Engineer: What is the target here?

Analyst: It is a muconolactone isomerase domain-containing protein from Bacteroidota, and the sequence may be one domain of it. Enzymes of this name help bacteria break down aromatic compounds.

Engineer: I have its sequence as follows.
Target sequence: MKRIIVDIVSNLDAIPNLQDLLPLEFAASLALKEKGVLENLFTKEDRMGAVLIFQDLELEQAKDAVSKLPLFDYFEKVEYFEVSKHF

Analyst: The site on it is mostly helical. One stretch runs from Gln19 to Lys35, with Leu21, Leu24, Ala27 and Ala31 offering greasy surface and Asp20, Glu34 and Lys35 offering charge. Beside it lies the segment from Ser67 to Tyr74, which includes Lys68, Pro70 and Asp73.

Engineer: The binder is a nanobody, numbered sequentially along its chain.
Starting binder sequence: QVQLVETGGGLVQAGGSLRLSCAASGNFFGIHLMGWFRQAPGKQRELVAAIVDSGITAYADSVKGRFTISRDNTKGSVYLQMNSLKPEDTAVYYCAALGKSPGSRRKLYWGRGTQVTVSS

Predicted starting complex, target first:
Amino acid sequence: MKRIIVDIVSNLDAIPNLQDLLPLEFAASLALKEKGVLENLFTKEDRMGAVLIFQDLELEQAKDAVSKLPLFDYFEKVEYFEVSKHF
Amino acid sequence: QVQLVETGGGLVQAGGSLRLSCAASGNFFGIHLMGWFRQAPGKQRELVAAIVDSGITAYADSVKGRFTISRDNTKGSVYLQMNSLKPEDTAVYYCAALGKSPGSRRKLYWGRGTQVTVSS
């Protein structure tokens, strides 16, 4: 089964208005999960980004979804990995 | 750019209902996420409910099952139906919209707020 892993590098402590934006980021992520295209969301323990796992969409669609996230303009680096899930 | 005006606040007894409305004016093209925040005296502002342009919603746990957010994309309006109100729902409620100007980072636009007071 195909997945797209997205590795996001961002420094949460450097984001202005994080207190308001972060709840919206989680709301937007929940919307993607309810659509069935976001399987998992992980936040990095060092507060330097997140990892997303997408399913049932193409790479260009995953890039579009990430570009619409509330915090996107603060992402320092975004990498995409098309992978096969075995278990 | 975008101006947000809240209406529908007021004083209501516990168990009652209120409907908040938020009218966007100006250029509301490109706003894909809107929501309601609230701030009680001496507390931090918190997200109550959000809605994306596809119609999918998210709620704070404290309001699930009691509050319903909805959106009219043709009018650029967002609504919050608040049922089974409790005294702890007393706060100033702010409409918020996430939008982008060309060449700029995304900006969170805020309304002026509307007071909701729930008496016991």

Analyst: In its modelled complex, the binder's Leu33, Phe37, Leu47 and Leu108 cover the target's Leu24 region. Binder Arg45 pairs with target Asp20, while Lys100 and Arg106 both form salt bridges with target Asp73. Val52, Ile56 and Ala58 line the helix around target Ala27 and Ala31. Every structure and every effect on binding discussed here is computed by a prediction model; none is a laboratory measurement.

Engineer: This design is the first template. Take aspartate in place of His32, in CDR1, together with valine in place of Arg106, in CDR3. Is that pair likely to strengthen binding?

Analyst: No, it probably weakens it, so the template stays. His32 rests against target Lys68 and hydrogen-bonds to its backbone; Asp32 only grazes that lysine. Arg106 bonds through its side chain to the backbone of target Ser67 and forms a salt bridge with Asp73. Val106 keeps just the bond from its own backbone to Asp73. A likely reason is that valine has no charge to offer Asp73, though the two swaps aren't separated.

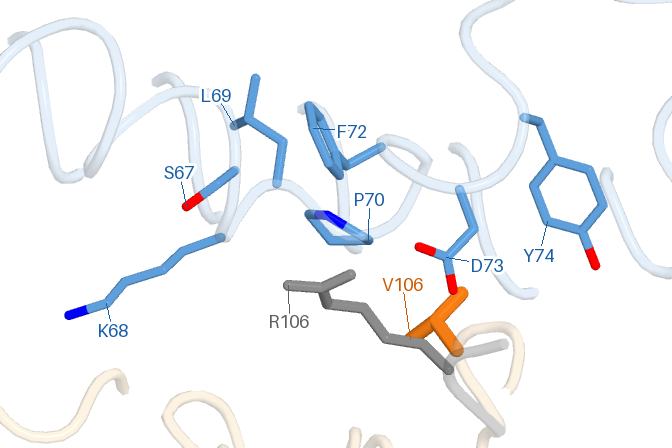
Valine in place of Arg106, near target Ser67, Lys68 and Asp73; the old side chain is gray, the new one orange and the target's residues blue. Only one of the repeated predictions is pictured each time, with dashes for its possible hydrogen bonds; a bond that most other predictions lack is treated as absent in the text.

Engineer: Next candidate: leucine in place of Lys100, in CDR3. Would you expect it to help this binder engage the target?

Analyst: No, predicted engagement seems unaffected, and the template stays. Lys100 has a salt bridge with target Asp73. Leu100 gives that up and leans on target Lys68 instead, while the binder's Arg106 picks up contact with target Phe72. Perhaps the charge at 100 is dispensable because Arg106 still pairs with Asp73.

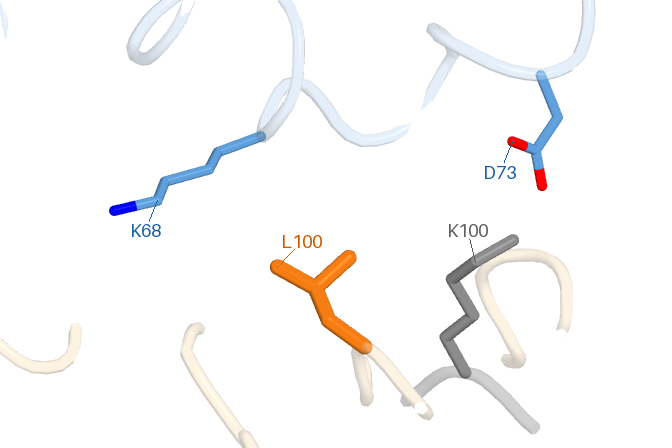
Leucine in place of Lys100, with target Lys68 and Asp73.

Engineer: Does phenylalanine in place of Leu108, in CDR3, weaken predicted binding?

Analyst: Yes, by a large margin, so the template is unchanged. Leu108 sits against target Leu21 and Leu24. For Phe108 the model settles on no reliable placement, so there are no new contacts to interpret. The bulkier aromatic ring may simply be too large for the space leucine fills.

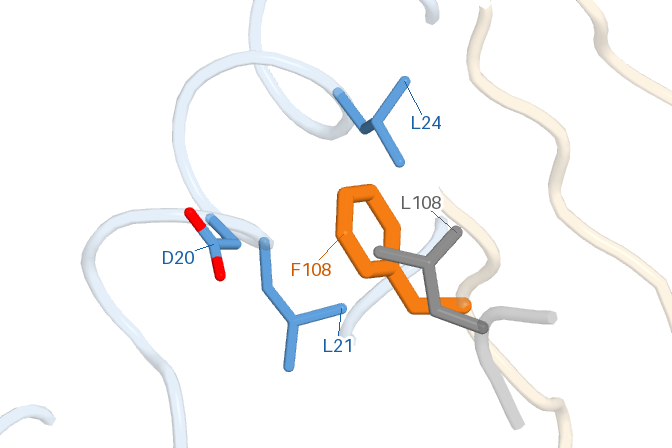
Phenylalanine in place of Leu108, beside target Asp20, Leu21 and Leu24.

Engineer: Now two CDR3 swaps at once: arginine in place of Lys100 and methionine in place of Leu108. Is this candidate likely to strengthen binding?

Analyst: No, it probably weakens it, and the template stays. Arg100 keeps the positive charge but only skims target Asp73, where Lys100 made a salt bridge. Met108 still touches target Leu21 and Leu24, as leucine did. The binder's His32 also loses its contact with target Lys68. These contacts don't show which swap is to blame.

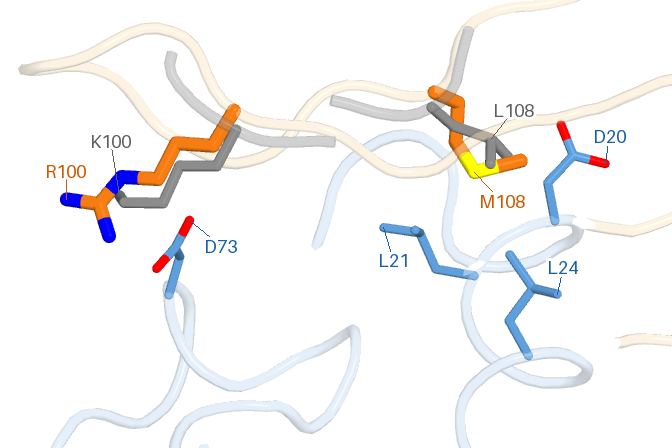
Methionine in place of Leu108 and arginine in place of Lys100, with target Asp20, Leu21, Leu24 and Asp73.

Engineer: Moving to CDR2: lysine in place of Ala50 and glutamate in place of Val52. Would you expect the pair to help the binder engage the target?

Analyst: No, it should hinder engagement, so the template holds. Ala50 lightly touches target Leu24 and Ala27, and Lys50 presses on both more fully. Val52 covers target Ala31, but Glu52 merely brushes Ala28. Elsewhere, binder Ile56 loses Ala31 and Glu34 and His32 loses Lys68, although Arg106 gains contacts with Asp73 and Tyr74. One plausible reason is that charged groups suit this alanine-rich surface poorly.

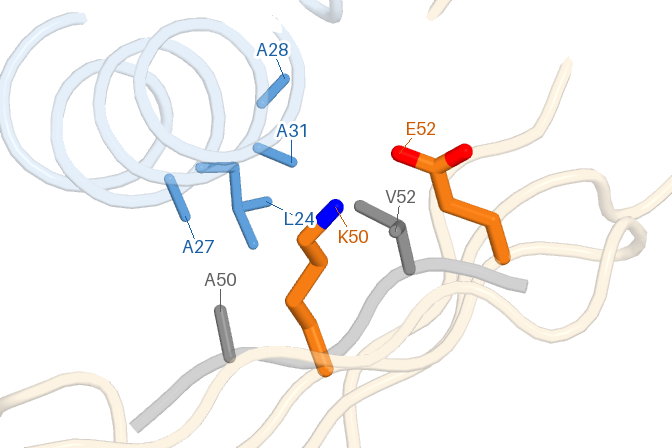
Lysine in place of Ala50 and glutamate in place of Val52, near target Leu24, Ala27, Ala28 and Ala31.

Engineer: Does phenylalanine in place of Leu33, in CDR1, combined with leucine in place of Ala50, in CDR2, weaken predicted binding?

Analyst: Yes, it does, and the template stays. Leu33 touches target Leu24 and Ala28; Phe33 keeps Ala28 but trades Leu24 for Pro70. Leu50 sits more firmly on Ala27 than alanine does. Around them, three binder contacts disappear: Phe37 with Asp20, Gln44's hydrogen bond with Gln19, and Val52 with Ala31. The added bulk may be disturbing its neighbours, but either swap could be responsible.

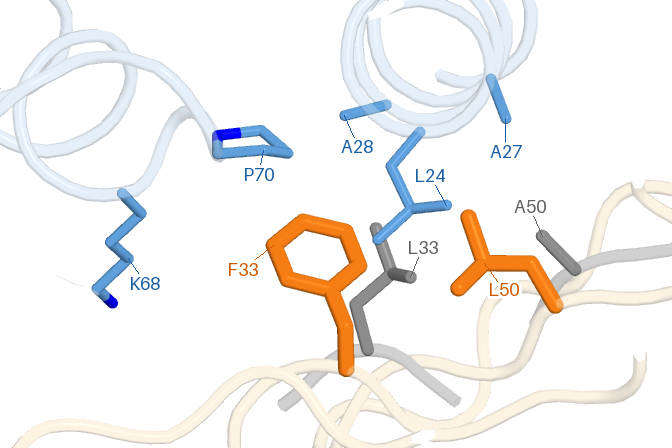
Phenylalanine in place of Leu33 and leucine in place of Ala50, with target Leu24, Ala27, Ala28, Lys68 and Pro70.

Engineer: Glutamine in place of Ala58, at the CDR2 edge: is it likely to strengthen binding?

Analyst: Yes, likely. This candidate becomes the new template. Ala58 reaches only target Ala27. Gln58 keeps that contact, adds Leu30 and hydrogen-bonds with Glu34. A longer, polar side chain probably suits a spot where greasy surface meets a charged residue, and since this is the only swap, the predicted gain belongs to it.

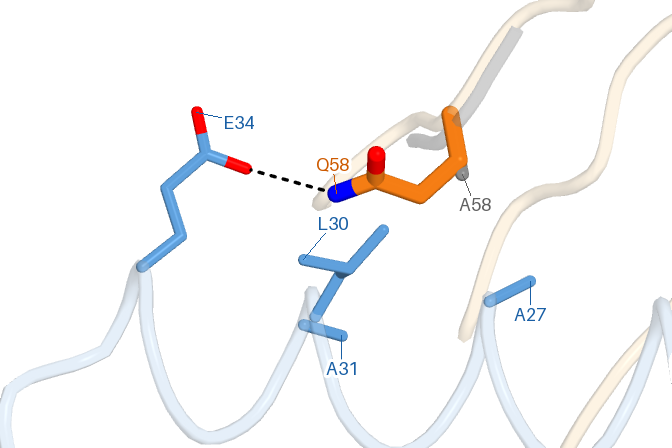
Glutamine in place of Ala58, with target Ala27, Leu30, Ala31 and Glu34.

Engineer: With Gln58 carried forward, try isoleucine in place of Thr57, in CDR2, plus serine in place of Arg106. Would you expect them to help engagement?

Analyst: No, they should hinder it badly, so the Gln58 template stays. Ile57 skirts target Glu34 just as threonine does. Ser106 still hydrogen-bonds with Asp73 but loses the salt bridge and the bond to Ser67's backbone. Binder His32 and Arg105 gain hydrogen bonds to the backbones of Lys68 and Asp73, while Leu33 loses Ala28. The short, uncharged serine is a reasonable suspect, though not an isolated one.

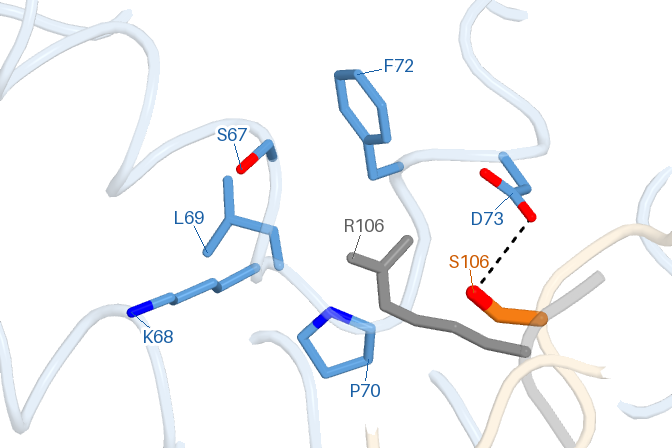
Serine in place of Arg106, near target Ser67, Lys68, Pro70 and Asp73.

Engineer: Does glutamate in place of His32, with isoleucine in place of Ala50, weaken predicted binding?

Analyst: Yes, strongly, and the template is kept. Glu32 hardly meets target Lys68 despite its opposite charge, whereas His32 rests against it. Ile50 gains a firmer hold on Ala27. In exchange, the binder's Leu33 loses Ala28, Phe37 loses Asp20 and Leu47 loses Leu24. Crowding from the larger residue at 50 could explain those losses, but the pair can't be untangled.

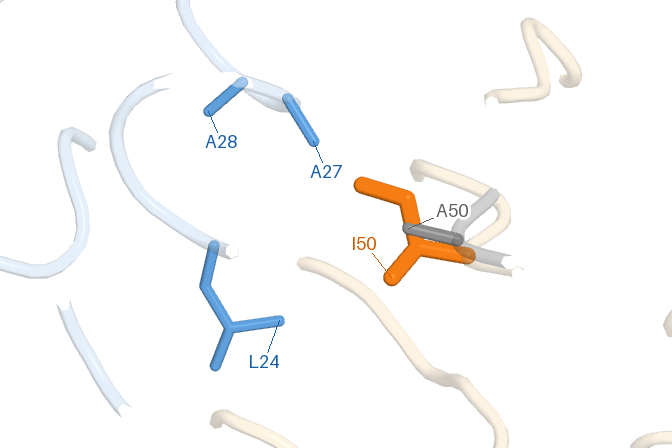
Isoleucine in place of Ala50, with target Leu24, Ala27 and Ala28.

Engineer: Take tyrosine in place of Arg106, alone. Is it likely to strengthen binding?

Analyst: No, it probably weakens it, so the template stays. Tyr106 lies against target Lys68 and retains the backbone bond to Asp73. It loses both the salt bridge there and arginine's bond to Ser67's backbone, and the neighbouring Arg105 lets go of target Tyr74. The simplest inference is that a neutral aromatic ring can't replace a positive charge facing Asp73.

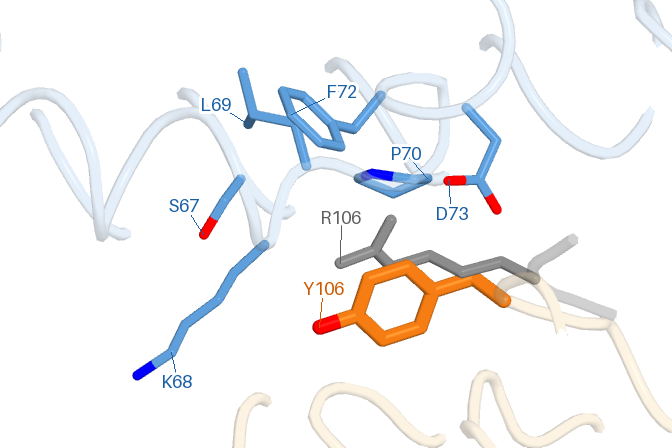
Tyrosine in place of Arg106, with target Ser67, Lys68, Phe72 and Asp73.

Engineer: Would you expect lysine in place of Arg105, in CDR3, to help this binder engage the target?

Analyst: No, predicted engagement seems unaffected, and the template doesn't change. Lys105 touches target Asp73 and Tyr74, exactly as arginine does. Both side chains are long and positively charged, which probably makes them interchangeable here.

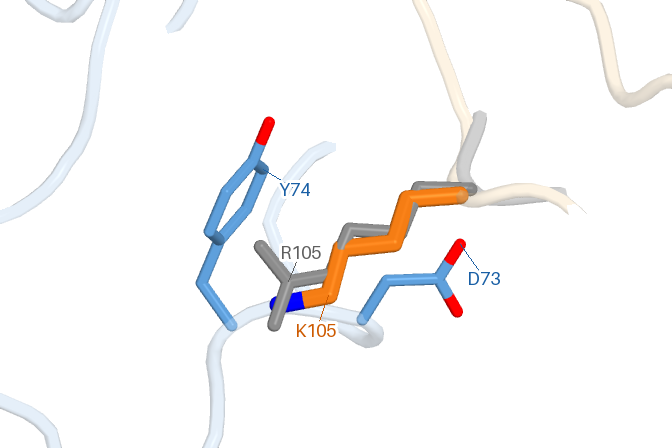
Lysine in place of Arg105, beside target Asp73 and Tyr74.

Engineer: Does tyrosine in place of Ala50, paired with methionine in place of Ile56, both in CDR2, weaken predicted binding?

Analyst: Yes, by a wide margin, so the template stays. The model can't place either new side chain reliably, and no replacement contacts can be read. Ala50 normally just touches target Leu24 and Ala27, while Ile56 covers Ala31, Glu34 and Lys35. Tyrosine's size at 50 may be the problem, but methionine isn't cleared by this candidate.

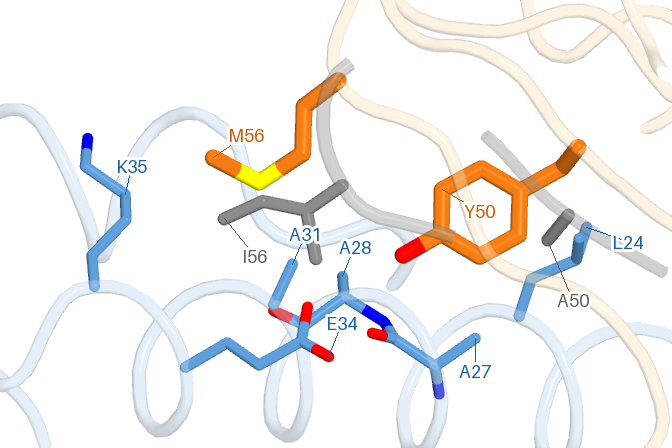
Tyrosine in place of Ala50 and methionine in place of Ile56, near target Leu24, Ala27, Ala31, Glu34 and Lys35.

Engineer: What about glutamine in place of Ile56 by itself? Is it likely to strengthen binding?

Analyst: No, probably neutral, and the template stays. Gln56 keeps contact with target Ala31 and Lys35 but loses Glu34. A polar side chain is seemingly tolerated here because this patch mixes alanine with charged residues.

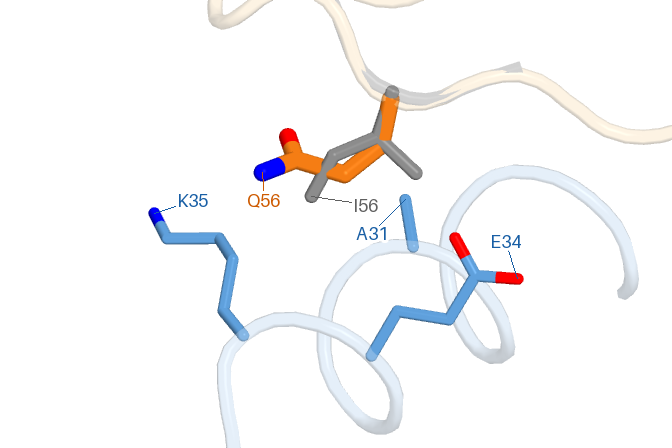
Glutamine in place of Ile56, with target Ala31, Glu34 and Lys35.

Engineer: Now tryptophan in place of both Val52 and Leu108. Would you expect this to help engagement?

Analyst: No, it should hinder engagement severely, so the template is retained. The whole binder shifts in the model. Trp52 leaves target Ala31 for Ala28 and Pro70. Trp108 keeps Leu21 and Leu24 and gains Pro70, including a hydrogen bond to its backbone, but gives up Asp20. Binder Leu33 loses Ala28, and Ile56 loses Ala31 and Glu34. Two large rings probably demand more room than the original pose allows, whatever contacts they add.

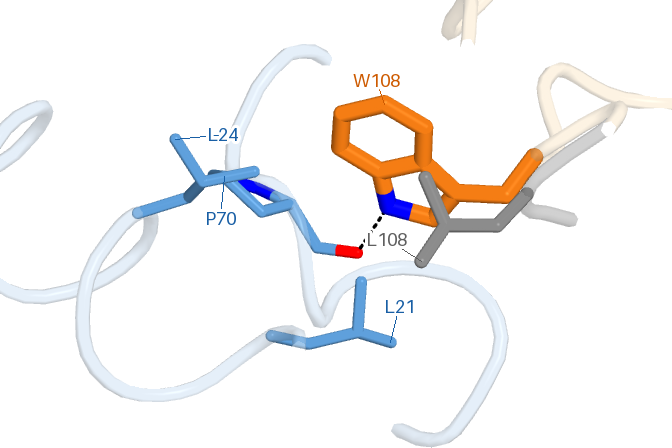
Tryptophan in place of Leu108, with the old binder laid onto the new pose, near target Leu21, Leu24 and Pro70.

Engineer: Does tyrosine in place of Leu33, with phenylalanine in place of Gln58, weaken predicted binding?

Analyst: Yes, it does, and the template keeps Leu33 and Gln58. Tyr33 holds target Ala28, adds Pro70 and hydrogen-bonds to Lys68's backbone, but loses Leu24. Phe58 still covers Ala27 and Leu30 yet can't hydrogen-bond with Glu34 as glutamine does. Val52 also loses Ala31, and Ile56 loses Lys35. Losing the polar group at 58 may contribute, without being proven the cause.

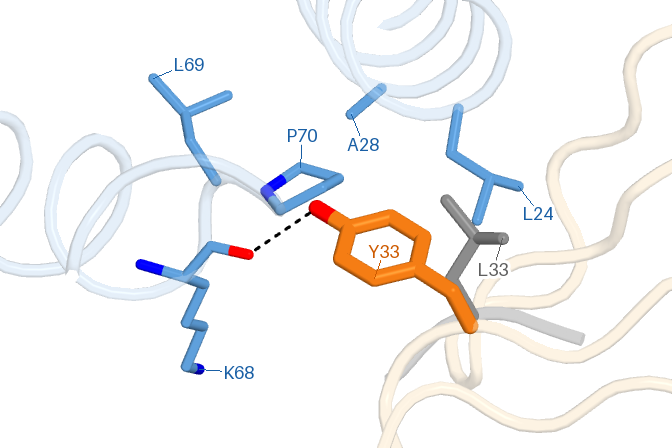
Tyrosine in place of Leu33, with target Leu24, Ala28, Lys68 and Pro70.

Engineer: Is proline in place of Leu108 likely to strengthen binding?

Analyst: No, it probably weakens it a great deal, so the template stays. Pro108 still meets target Leu21 and Leu24 but loses Asp20. The disruption spreads through the binder: Phe37 moves from Asp20 to Pro23, Leu47 loses Leu24, and Arg106 loses its salt bridge with Asp73. Proline is smaller and stiffer than leucine, which may be why its neighbours resettle.

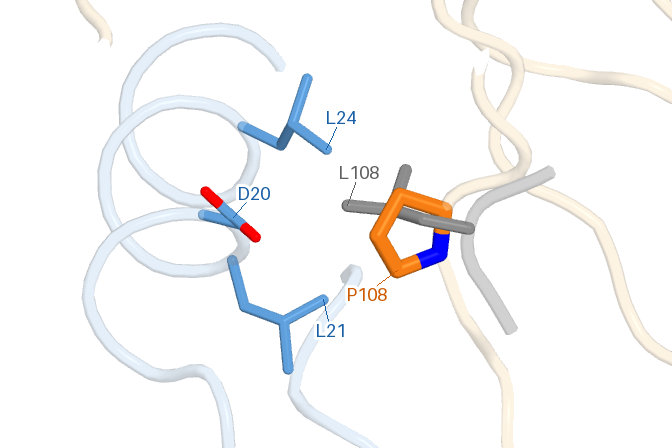
Proline in place of Leu108, beside target Asp20, Leu21 and Leu24.

Engineer: Next, aspartate in place of Ser54, in CDR2, and lysine in place of Arg106. Would you expect the two to help this binder engage the target?

Analyst: Yes, they should help, and both enter the new template. Ser54 has no lasting contact with the target, whereas Asp54 forms a salt bridge with Lys35. Lys106 preserves arginine's bonds to Ser67's backbone and Asp73, salt bridge included, and also rests against Lys68. Opposite charges meeting at Lys35 offer a sensible reason, but the gain is predicted for the pair, not for either swap alone.

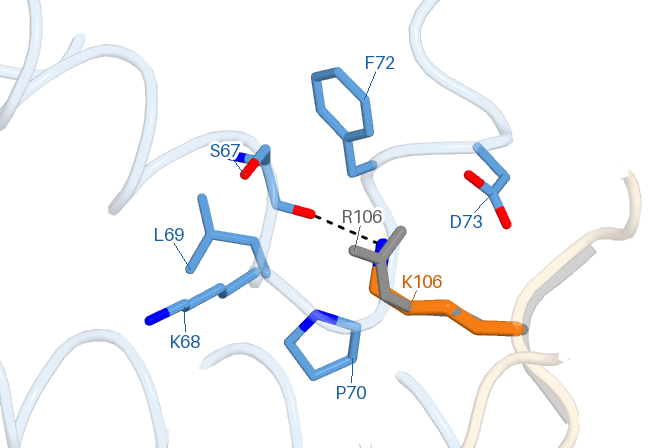
Lysine in place of Arg106, with target Ser67, Lys68, Phe72 and Asp73.

Engineer: From that template, does threonine in place of Val52, with proline in place of Thr57, weaken predicted binding?

Analyst: No, it is predicted to strengthen it, so this candidate takes over as the template. The contacts don't explain why. Thr52 touches target Ala31 more lightly than valine does, Pro57 grazes Glu34 just as threonine did, and the binder's Leu33 loses Ala28. The credit stays shared and the cause open.

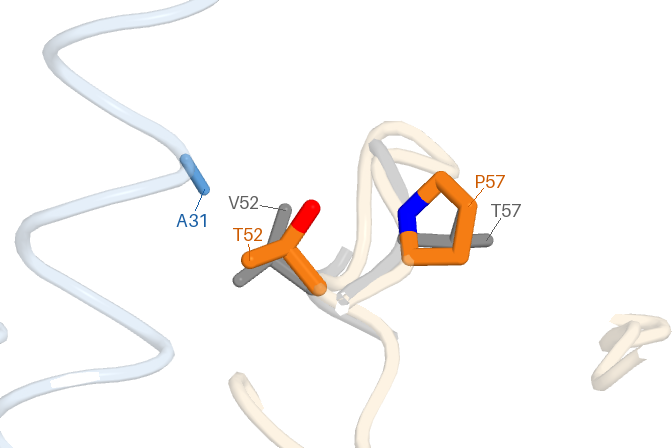
Threonine in place of Val52 and proline in place of Thr57, near target Ala31.

Engineer: Which design is the overall best, then?

Analyst: That latest template, which carries Thr52, Asp54, Pro57, Gln58 and Lys106. It is predicted to bind far better than the starting design, and its modelled interface is confident.
Final binder sequence: QVQLVETGGGLVQAGGSLRLSCAASGNFFGIHLMGWFRQAPGKQRELVAAITDDGIPQYADSVKGRFTISRDNTKGSVYLQMNSLKPEDTAVYYCAALGKSPGSRKKLYWGRGTQVTVSS

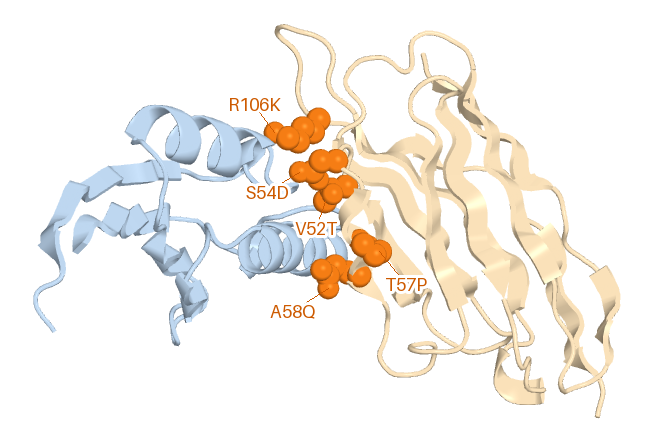
The whole final complex, with the target pale blue, the binder pale orange and the side chains that differ from the start as orange spheres.

Engineer: So what does this target want from a binder?

Analyst: The predictions favor a compact greasy core over target Leu24, ringed by matched polar and charged contacts. Leucine at 108 is central: phenylalanine and proline each look much worse alone, and methionine and tryptophan come only in losing pairs. Leucine at 33 also looks preferable to larger aromatics, though those were never tested singly. Phe37, Leu47, Leu98 and Trp110 complete the greasy contacts, and Arg45 pairs with target Asp20; none of these was varied.

Engineer: And around that core?

Analyst: Glutamine at 58 has the clearest support, reaching Leu30 and Glu34. Aspartate at 54 looks useful opposite Lys35, with credit shared. Position 106 favors a long, positively charged side chain near Ser67 and Asp73, although the final model no longer shows a clear salt bridge for Lys106. At 105, lysine and arginine look equivalent; at 100, the charge seems dispensable; at 56, isoleucine and glutamine score alike in prediction.

Engineer: What should a designer avoid?

Analyst: Bulk at 50 is suspect, since every larger residue there belongs to a losing pair. The same doubt covers acids at 32, and glutamate or tryptophan at 52, where threonine sits in a winning pair. The broader lesson is that added contacts don't guarantee a better prediction: a swap also has to leave its neighbours in place.